User: The target is an EthD domain-containing protein: MIKLTVLYDRPSDVEAFEAYYMANHVPLARKVPGLNDIEVTLFQPGPDGSLPKYHLMAELTFDDPAAMQAALGSEEGKALGADVANFPGTTSSTRLVGVVA
The starting nanobody is: EVQLVESGGGLVQPGGSLTLSCAASGFTFSSYVTAWYRQAPGKKRELVAGIVKSGSTFYMDSVKGRFTISRDNAKNSVYLQMNSLRAEDTAVYYCATYLRYLYVAEFVWGQGTLVTVSS

Modelled complex:
Amino acid sequence: MIKLTVLYDRPSDVEAFEAYYMANHVPLARKVPGLNDIEVTLFQPGPDGSLPKYHLMAELTFDDPAAMQAALGSEEGKALGADVANFPGTTSSTRLVGVVA
Amino acid sequence: EVQLVESGGGLVQPGGSLTLSCAASGFTFSSYVTAWYRQAPGKKRELVAGIVKSGSTFYMDSVKGRFTISRDNAKNSVYLQMNSLRAEDTAVYYCATYLRYLYVAEFVWGQGTLVTVSS
Repeated sequence: MIKLTVLYDRPSDVEAFEAYYMANHVPLARKVPGLNDIEVTLFQPGPDGSLPKYHLMAELTFDDPAAMQAALGSEEGKALGADVANFPGTTSSTRLVGVVA
Repeated sequence: EVQLVESGGGLVQPGGSLTLSCAASGFTFSSYVTAWYRQAPGKKRELVAGIVKSGSTFYMDSVKGRFTISRDNAKNSVYLQMNSLRAEDTAVYYCATYLRYLYVAEFVWGQGTLVTVSS
């Protein structure tokens, strides 16, 4: 099983970004053929109120590398990638591809 | 008890205008992000416009310049002004609020209001 992990730094407009991501981006991801699941984690402040390095993590799962390439290359996958341009405020992310052990 | 009620849908000719309203009970809109969604028959639900706590707004490309989202805190209401309506704007329109605080992230949805754009 292949996992694409996307880690978002704290965006310039946290509330707008989070609401847009959950309301629009996640539903677009769920429409992508061959994308098995998307799981979103919203990181919380530490016990001392400190802000974590990352604000939001998305984890997308696929059967294998070929399935991931086909899904992301589909019309729905391209629409998902293009939606990044619609994110409110300034956003930055780190993308990691891994094999689930 | 948290509820959202949409109103203002109806039949309108192409090029016409409508104003949709969303009223909240059980919470105040100024504390949360609120957005309008629409779903046409046989199509997936899509975001239309949103307004955040600060009053900043965001729109989908297909409605930019034609639709305006606004909030009236005194009436605890959110509005969608729809101008230059087209047949492809025909849909059920939903108001949704993102209830977000520490350890909580959930949407509250209204029941929807139908907008039909037809000659």

Advisor: Every statement about binding here rests on computed assessments of predicted structures, not on measurements.

User: Numbering sequentially along each chain, what happens with L to R at position 102, Y to F at 103 and A to P at 105, all in the binder's CDR3 loop?

Advisor: Predicted affinity is lower than for the starting design, which remains the current lead. Neither version can be placed reliably on the target, so there are no contacts to explain the difference.

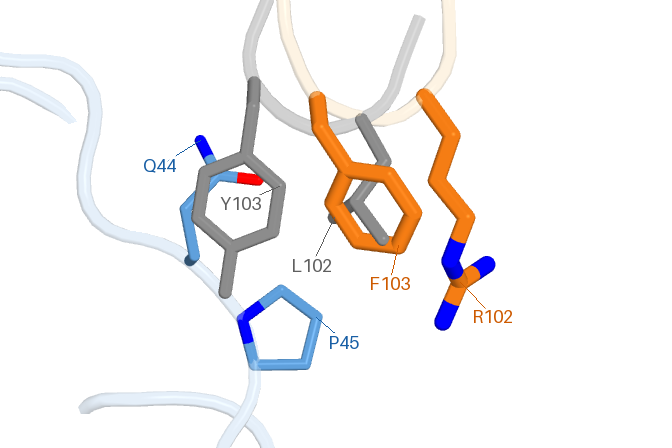
Y to F at 103 and L to R at 102 are shown near target Q44 and P45, with old side chains gray, new ones orange and target residues blue. Dashes in these pictures mark polar contacts in a single prediction; the text goes by what most predictions agree on, which may be fewer bonds.

User: What about Y to E at position 101 with L to S at 102?

Advisor: This mutant has higher predicted affinity and becomes the current lead. The nanobody now settles into a defined position, where S102 makes a backbone hydrogen bond to Q44 in a target loop. E101 has no consistent partner. Replacing two bulky side chains with more polar ones may help CDR3 fit, but neither mutation is tested alone.

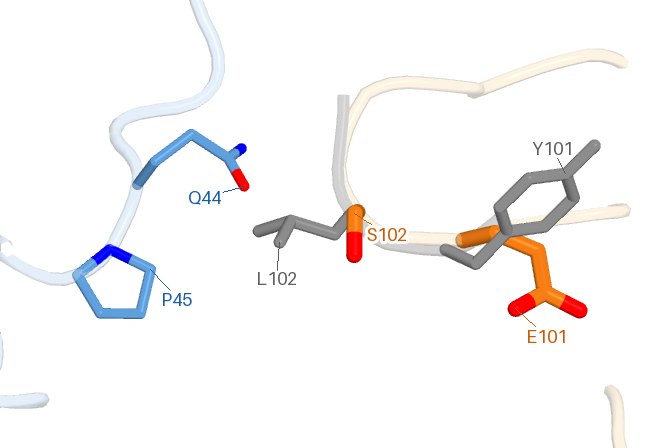
L to S at 102 and Y to E at 101 appear with target Q44 and P45.

User: Suppose that lead takes V to I at position 33, V to A at 52, Y to T at 103 and F to W at 107?

Advisor: Predicted affinity is far lower, and the binding position becomes uncertain. In the current lead, V33 in CDR1 rests against target E15 and A19, while V52 in CDR2 grazes D13 and A16. Binder Y103 lies against target Q44, and F107 covers A19, M22 and A23. Larger side chains at 33 and 107 may crowd this helical surface, although any of the four mutations could contribute.

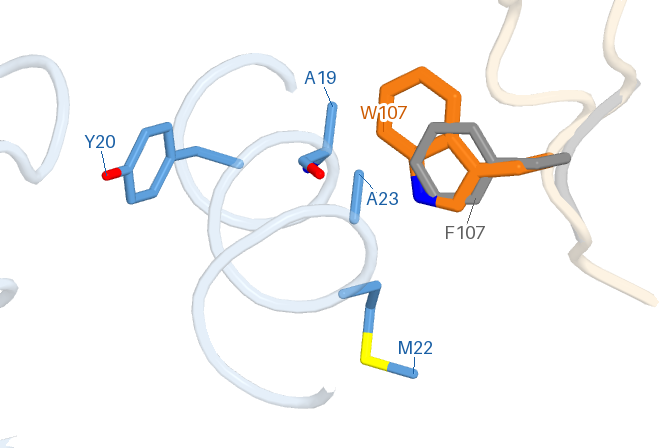
F to W at 107 is overlaid on the earlier pose beside target A19, Y20, M22 and A23.

User: How does S to D at position 102 fare alone?

Advisor: It gives lower predicted affinity. The current lead has a backbone hydrogen bond from here to target Q44, whereas the mutant has no dependable placement. Aspartate retains the same backbone, so its negative charge or its effect on loop shape may be responsible.

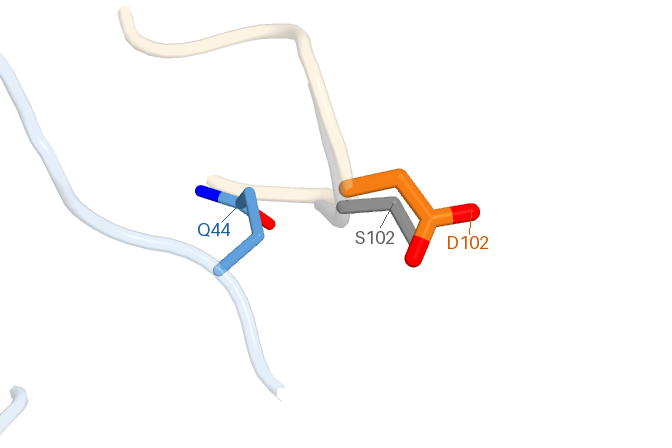
S to D at 102 is shown with target Q44.

User: And V to R at position 33?

Advisor: Predicted affinity is much lower. Valine fits against target E15 and A19, but with arginine no clear binding arrangement emerges. A positive charge might seem attractive beside a glutamate, yet such a long side chain probably lacks room this close to the helix.

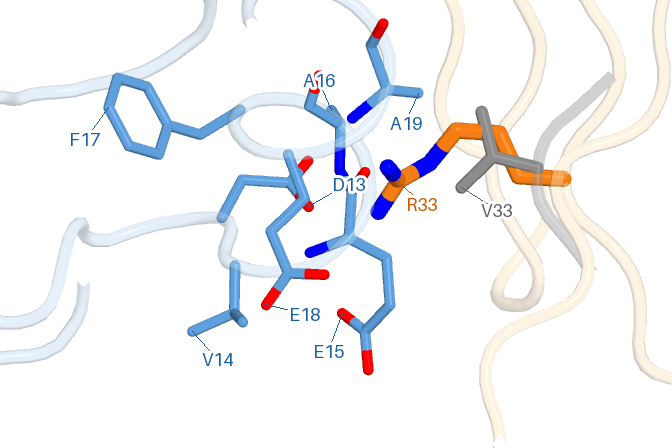
V to R at 33 is laid onto the earlier pose near target E15, A16, E18 and A19.

User: What comes of V to I at position 52, Y to V at 98, R to K at 100 and Y to F at 103?

Advisor: The combination has far lower predicted affinity and cannot be positioned reliably. In the current lead, Y98 hydrogen bonds to target E18 and lies against E18, A19 and M22. Binder R100 forms a salt bridge with that same glutamate and touches target L42. Valine has neither tyrosine's reach nor its hydroxyl, and lysine offers fewer hydrogen bond donors than arginine. A disrupted hold on E18 is therefore plausible, though not isolated.

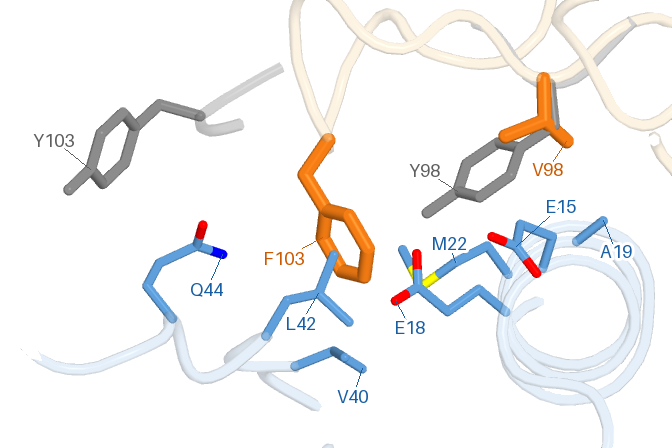
Y to V at 98 and Y to F at 103 are overlaid on the earlier pose near target E18, M22, L42 and Q44.

User: How about F to W at position 58, Y to R at 98, R to H at 100 and F to Y at 107?

Advisor: Affinity is again predicted to be far lower, with the interface unresolved. The current lead's F58, in CDR2, meets target A16 and P88, and tryptophan would need more room there. The mutant also replaces both partners of target E18 and adds a hydroxyl where F107 meets nonpolar A19, M22 and A23. Any of these could be costly.

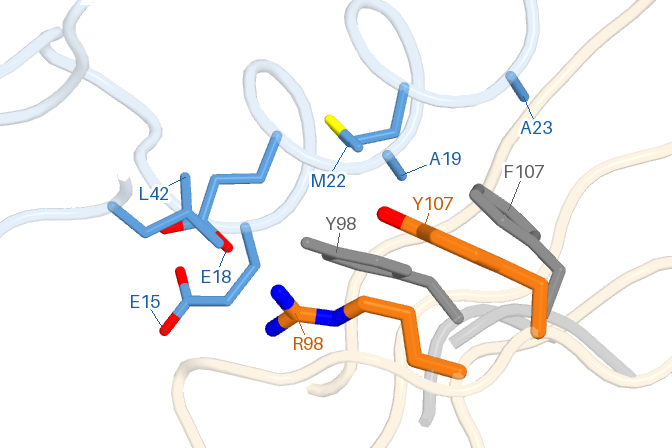
Y to R at 98 and F to Y at 107 are laid onto the earlier pose beside target E18, A19, M22 and A23.

User: What about F to Y at position 58, S to R at 102 and V to T at 104?

Advisor: Predicted affinity is higher, making this the current lead. Y58 meets target A16 and P88 as phenylalanine does, and R102 keeps the backbone hydrogen bond to Q44, showing that this bond does not require serine. Position 104 has no lasting contact before or after. These unchanged contacts do not explain the gain.

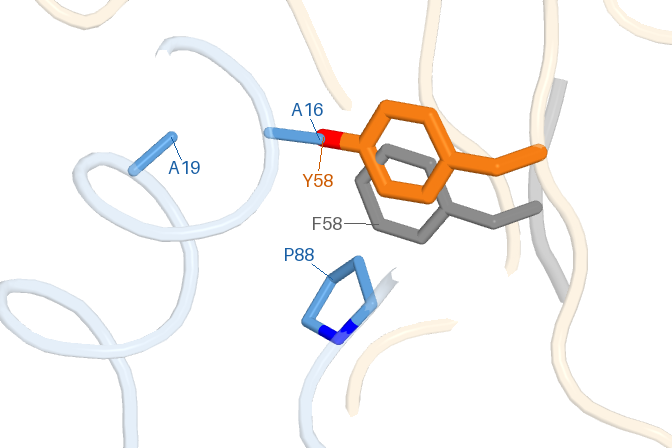
F to Y at 58 appears with target A16, A19 and P88.

User: What does K to S at position 53 do?

Advisor: It yields higher predicted affinity and joins the current lead. In CDR2, lysine lies against target E15 and forms a salt bridge with it. Serine makes a hydrogen bond instead, and neighbouring binder V52 now rests on E15 too. The shorter side chain may let the loop sit more snugly, outweighing the lost charge pair.

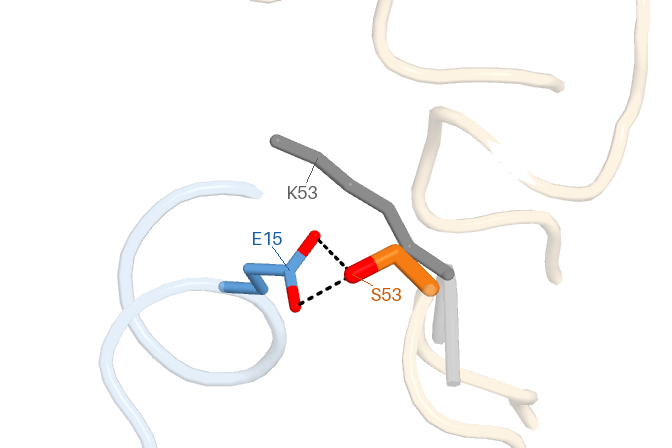
K to S at 53 is shown with target E15.

User: And S to D at position 31, V to A at 33, T to S at 34 and V to Y at 52?

Advisor: Together they give higher predicted affinity, so all four enter the current lead. Where V52 touches target E15, Y52 spreads across A16, A19, Y20 and P88, a largely nonpolar patch suited to a ring. Binder A33 only brushes A19, giving up valine's packing on E15 and A19, and may make room for the tyrosine. Positions 31 and 34 have no regular partners either way.

The nanobody also shifts. In its framework, Y37 trades packing on target N24 for a hydrogen bond to the A23 backbone, L47 reaches N24, and R45 loses its hydrogen bonds to A23 and N24. Binder Y58 gains contact with target Y20. No single mutation can be credited.

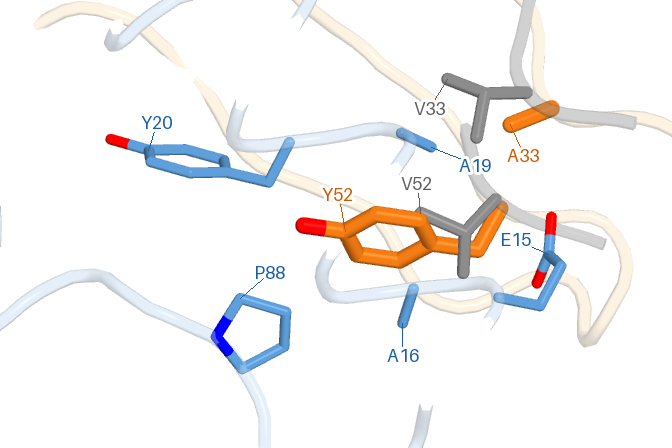
V to Y at 52 and V to A at 33 appear near target A16, A19, Y20 and P88, with the old binder laid onto the new pose.

User: What follows from S to R at position 53, R to Q at 102, Y to T at 103 and F to Y at 107?

Advisor: Predicted affinity is much lower, and no trustworthy arrangement is found. The current lead uses S53 to bond to target E15, R102 and Y103 to hold Q44, and F107 to cover M22 and A23. A long side chain at 53, a missing ring at 103 or extra polarity at 107 could each interfere.

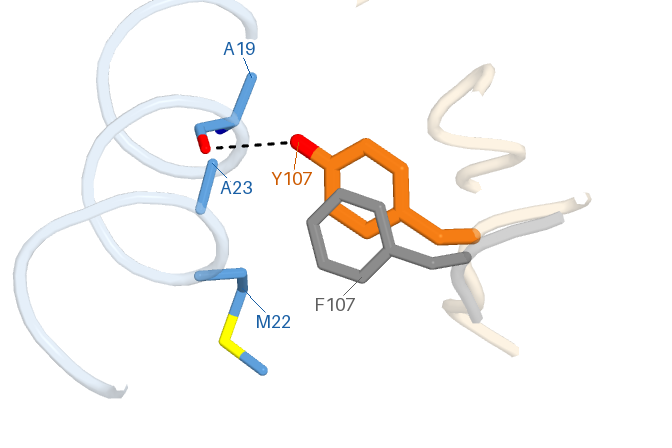
F to Y at 107 is shown beside target A19, M22 and A23.

User: How about Y to F at position 98, Y to I at 103 and F to Y at 107?

Advisor: This mutant also has far lower predicted affinity, with its placement unclear. Phenylalanine at 98 cannot make tyrosine's hydrogen bond to target E18, isoleucine removes the flat ring against Q44, and tyrosine at 107 brings a hydroxyl toward M22 and A23. Chemically modest mutations can evidently matter greatly, though their separate effects are unknown.

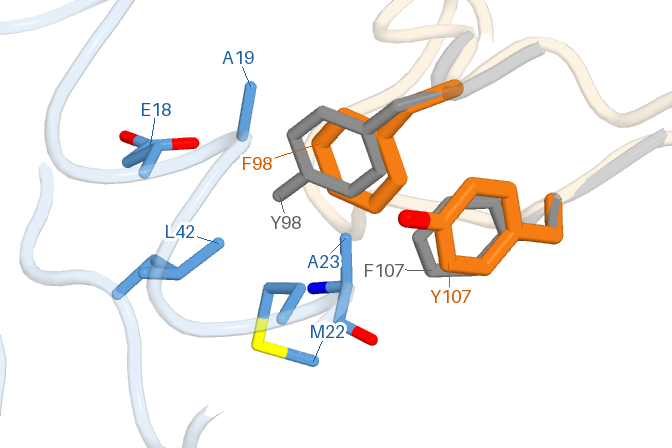
Y to F at 98 and F to Y at 107 are overlaid on the earlier pose near target E18, A19, M22 and A23.

User: What happens with Y to W at position 52, S to M at 53, R to M at 102 and F to Q at 107?

Advisor: Computed affinity is far lower, and the complex is poorly defined. Tryptophan may not fit Y52's patch around target Y20 and P88. Methionine lacks S53's hydroxyl for bonding to E15, and glutamine is a polar substitute for the ring on M22 and A23. Whether the backbone bond from 102 to Q44 suffers is unknown, as is the main cause.

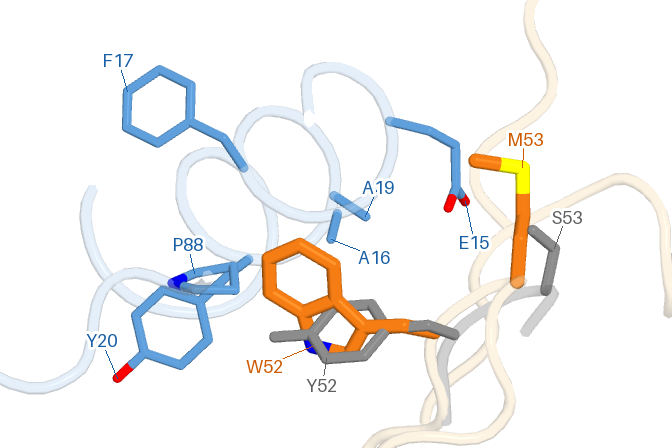
Y to W at 52 and S to M at 53 are laid onto the earlier pose beside target E15, A16, Y20 and P88.

User: And Y to F at position 52 with Y to I at 98?

Advisor: The pair makes predicted affinity much lower, leaving no convincing binding position. Phenylalanine keeps the ring that meets target A16, A19, Y20 and P88 but drops its hydroxyl. Isoleucine removes both the ring against M22 and the group that bonds to E18. That is the larger chemical change, but either mutation may matter.

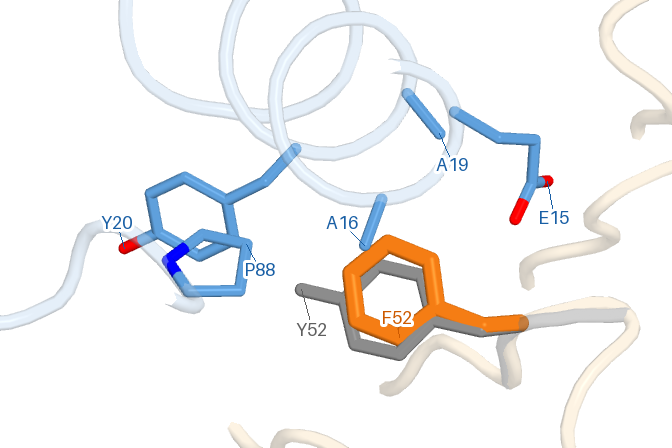
Y to F at 52 is overlaid on the earlier pose near target A16, A19, Y20 and P88.

User: What about Y to R at position 58 with R to Q at 102?

Advisor: Predicted affinity is far lower, and the new contacts cannot be established. In the current lead, Y58 leans on target Y20 and R102 makes its backbone bond to Q44. Flexible, charged arginine may be a poor replacement for an aromatic ring beside Y20, although the mutation at 102 could also contribute.

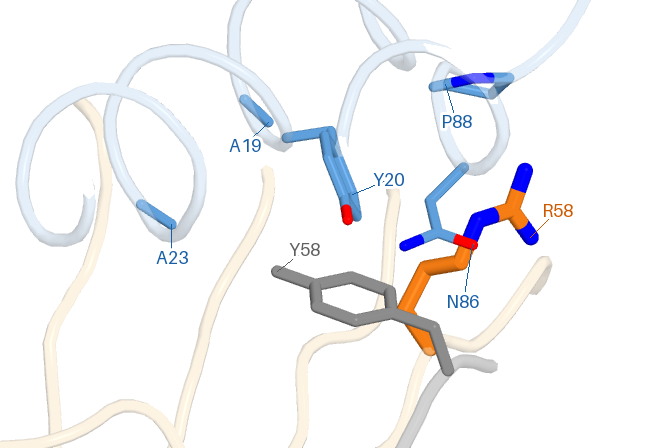
Y to R at 58 appears with target A19, Y20, A23, N86 and P88.

User: What does F to V at position 29 do?

Advisor: Predicted affinity is higher, and this mutant becomes the current lead. Neither residue at this CDR1 position makes sustained contact with the target. Elsewhere, framework K44 gains contact with target K31, and L47 with A23. The effect appears indirect, perhaps through altered packing within the nanobody.

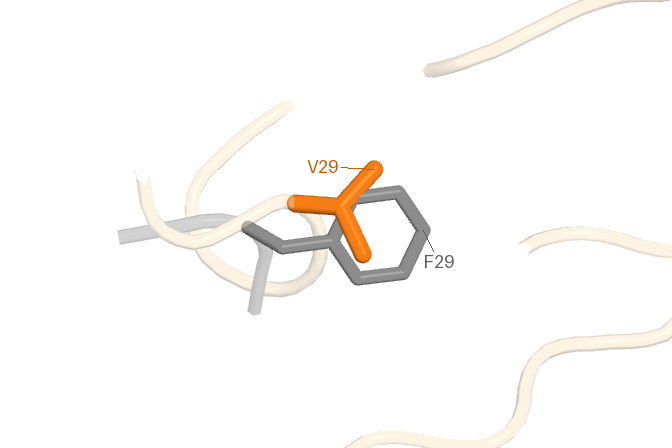
F to V at 29 is shown, with no target residue close enough to draw.

User: Which design comes out best overall?

Advisor: The lead carrying V29 does, with a confidently modelled interface and far higher predicted affinity than the start. Its sequence is: EVQLVESGGGLVQPGGSLTLSCAASGFTVSDYASAWYRQAPGKKRELVAGIYSSGSTYYMDSVKGRFTISRDNAKNSVYLQMNSLRAEDTAVYYCATYLRERYTAEFVWGQGTLVTVSS

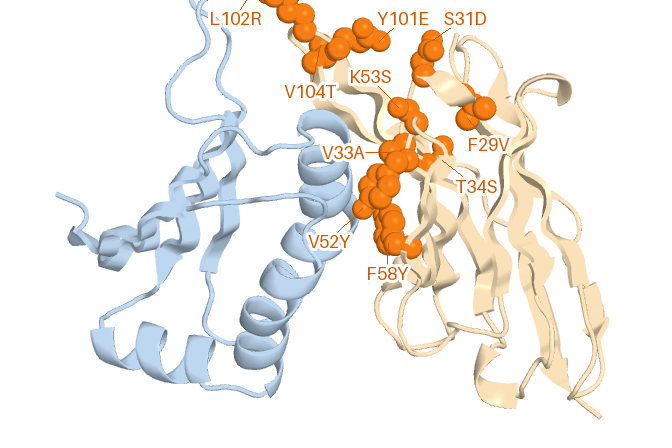
The whole final complex shows the target in pale blue and the binder in pale orange, with side chains that differ from the start as orange spheres.

User: What does this target want from a binder?

Advisor: The predictions favor aromatic side chains along its helical surface: binder Y52 over target A16, A19, Y20 and the nearby loop residue P88, Y58 against Y20, and F107 on M22 and A23. They also favor polar partners for its glutamates, with small S53 bonding to E15 when introduced, and Y98 and R100 supplying a hydrogen bond and a salt bridge to E18. Target Q44 takes a backbone bond from position 102, as either serine or arginine, and packing from Y103. Framework Y37, L47 and M60 extend the interface over target A23 and N24, while K44 reaches K31.

The clearest things to avoid are arginine at 33, where compact valine or alanine fits, and aspartate at 102. Every mutant replacing Y98, R100, Y103 or F107 also has lower predicted affinity. Those mutations always come with others, so their individual costs are uncertain, but the predictions favor keeping all four residues.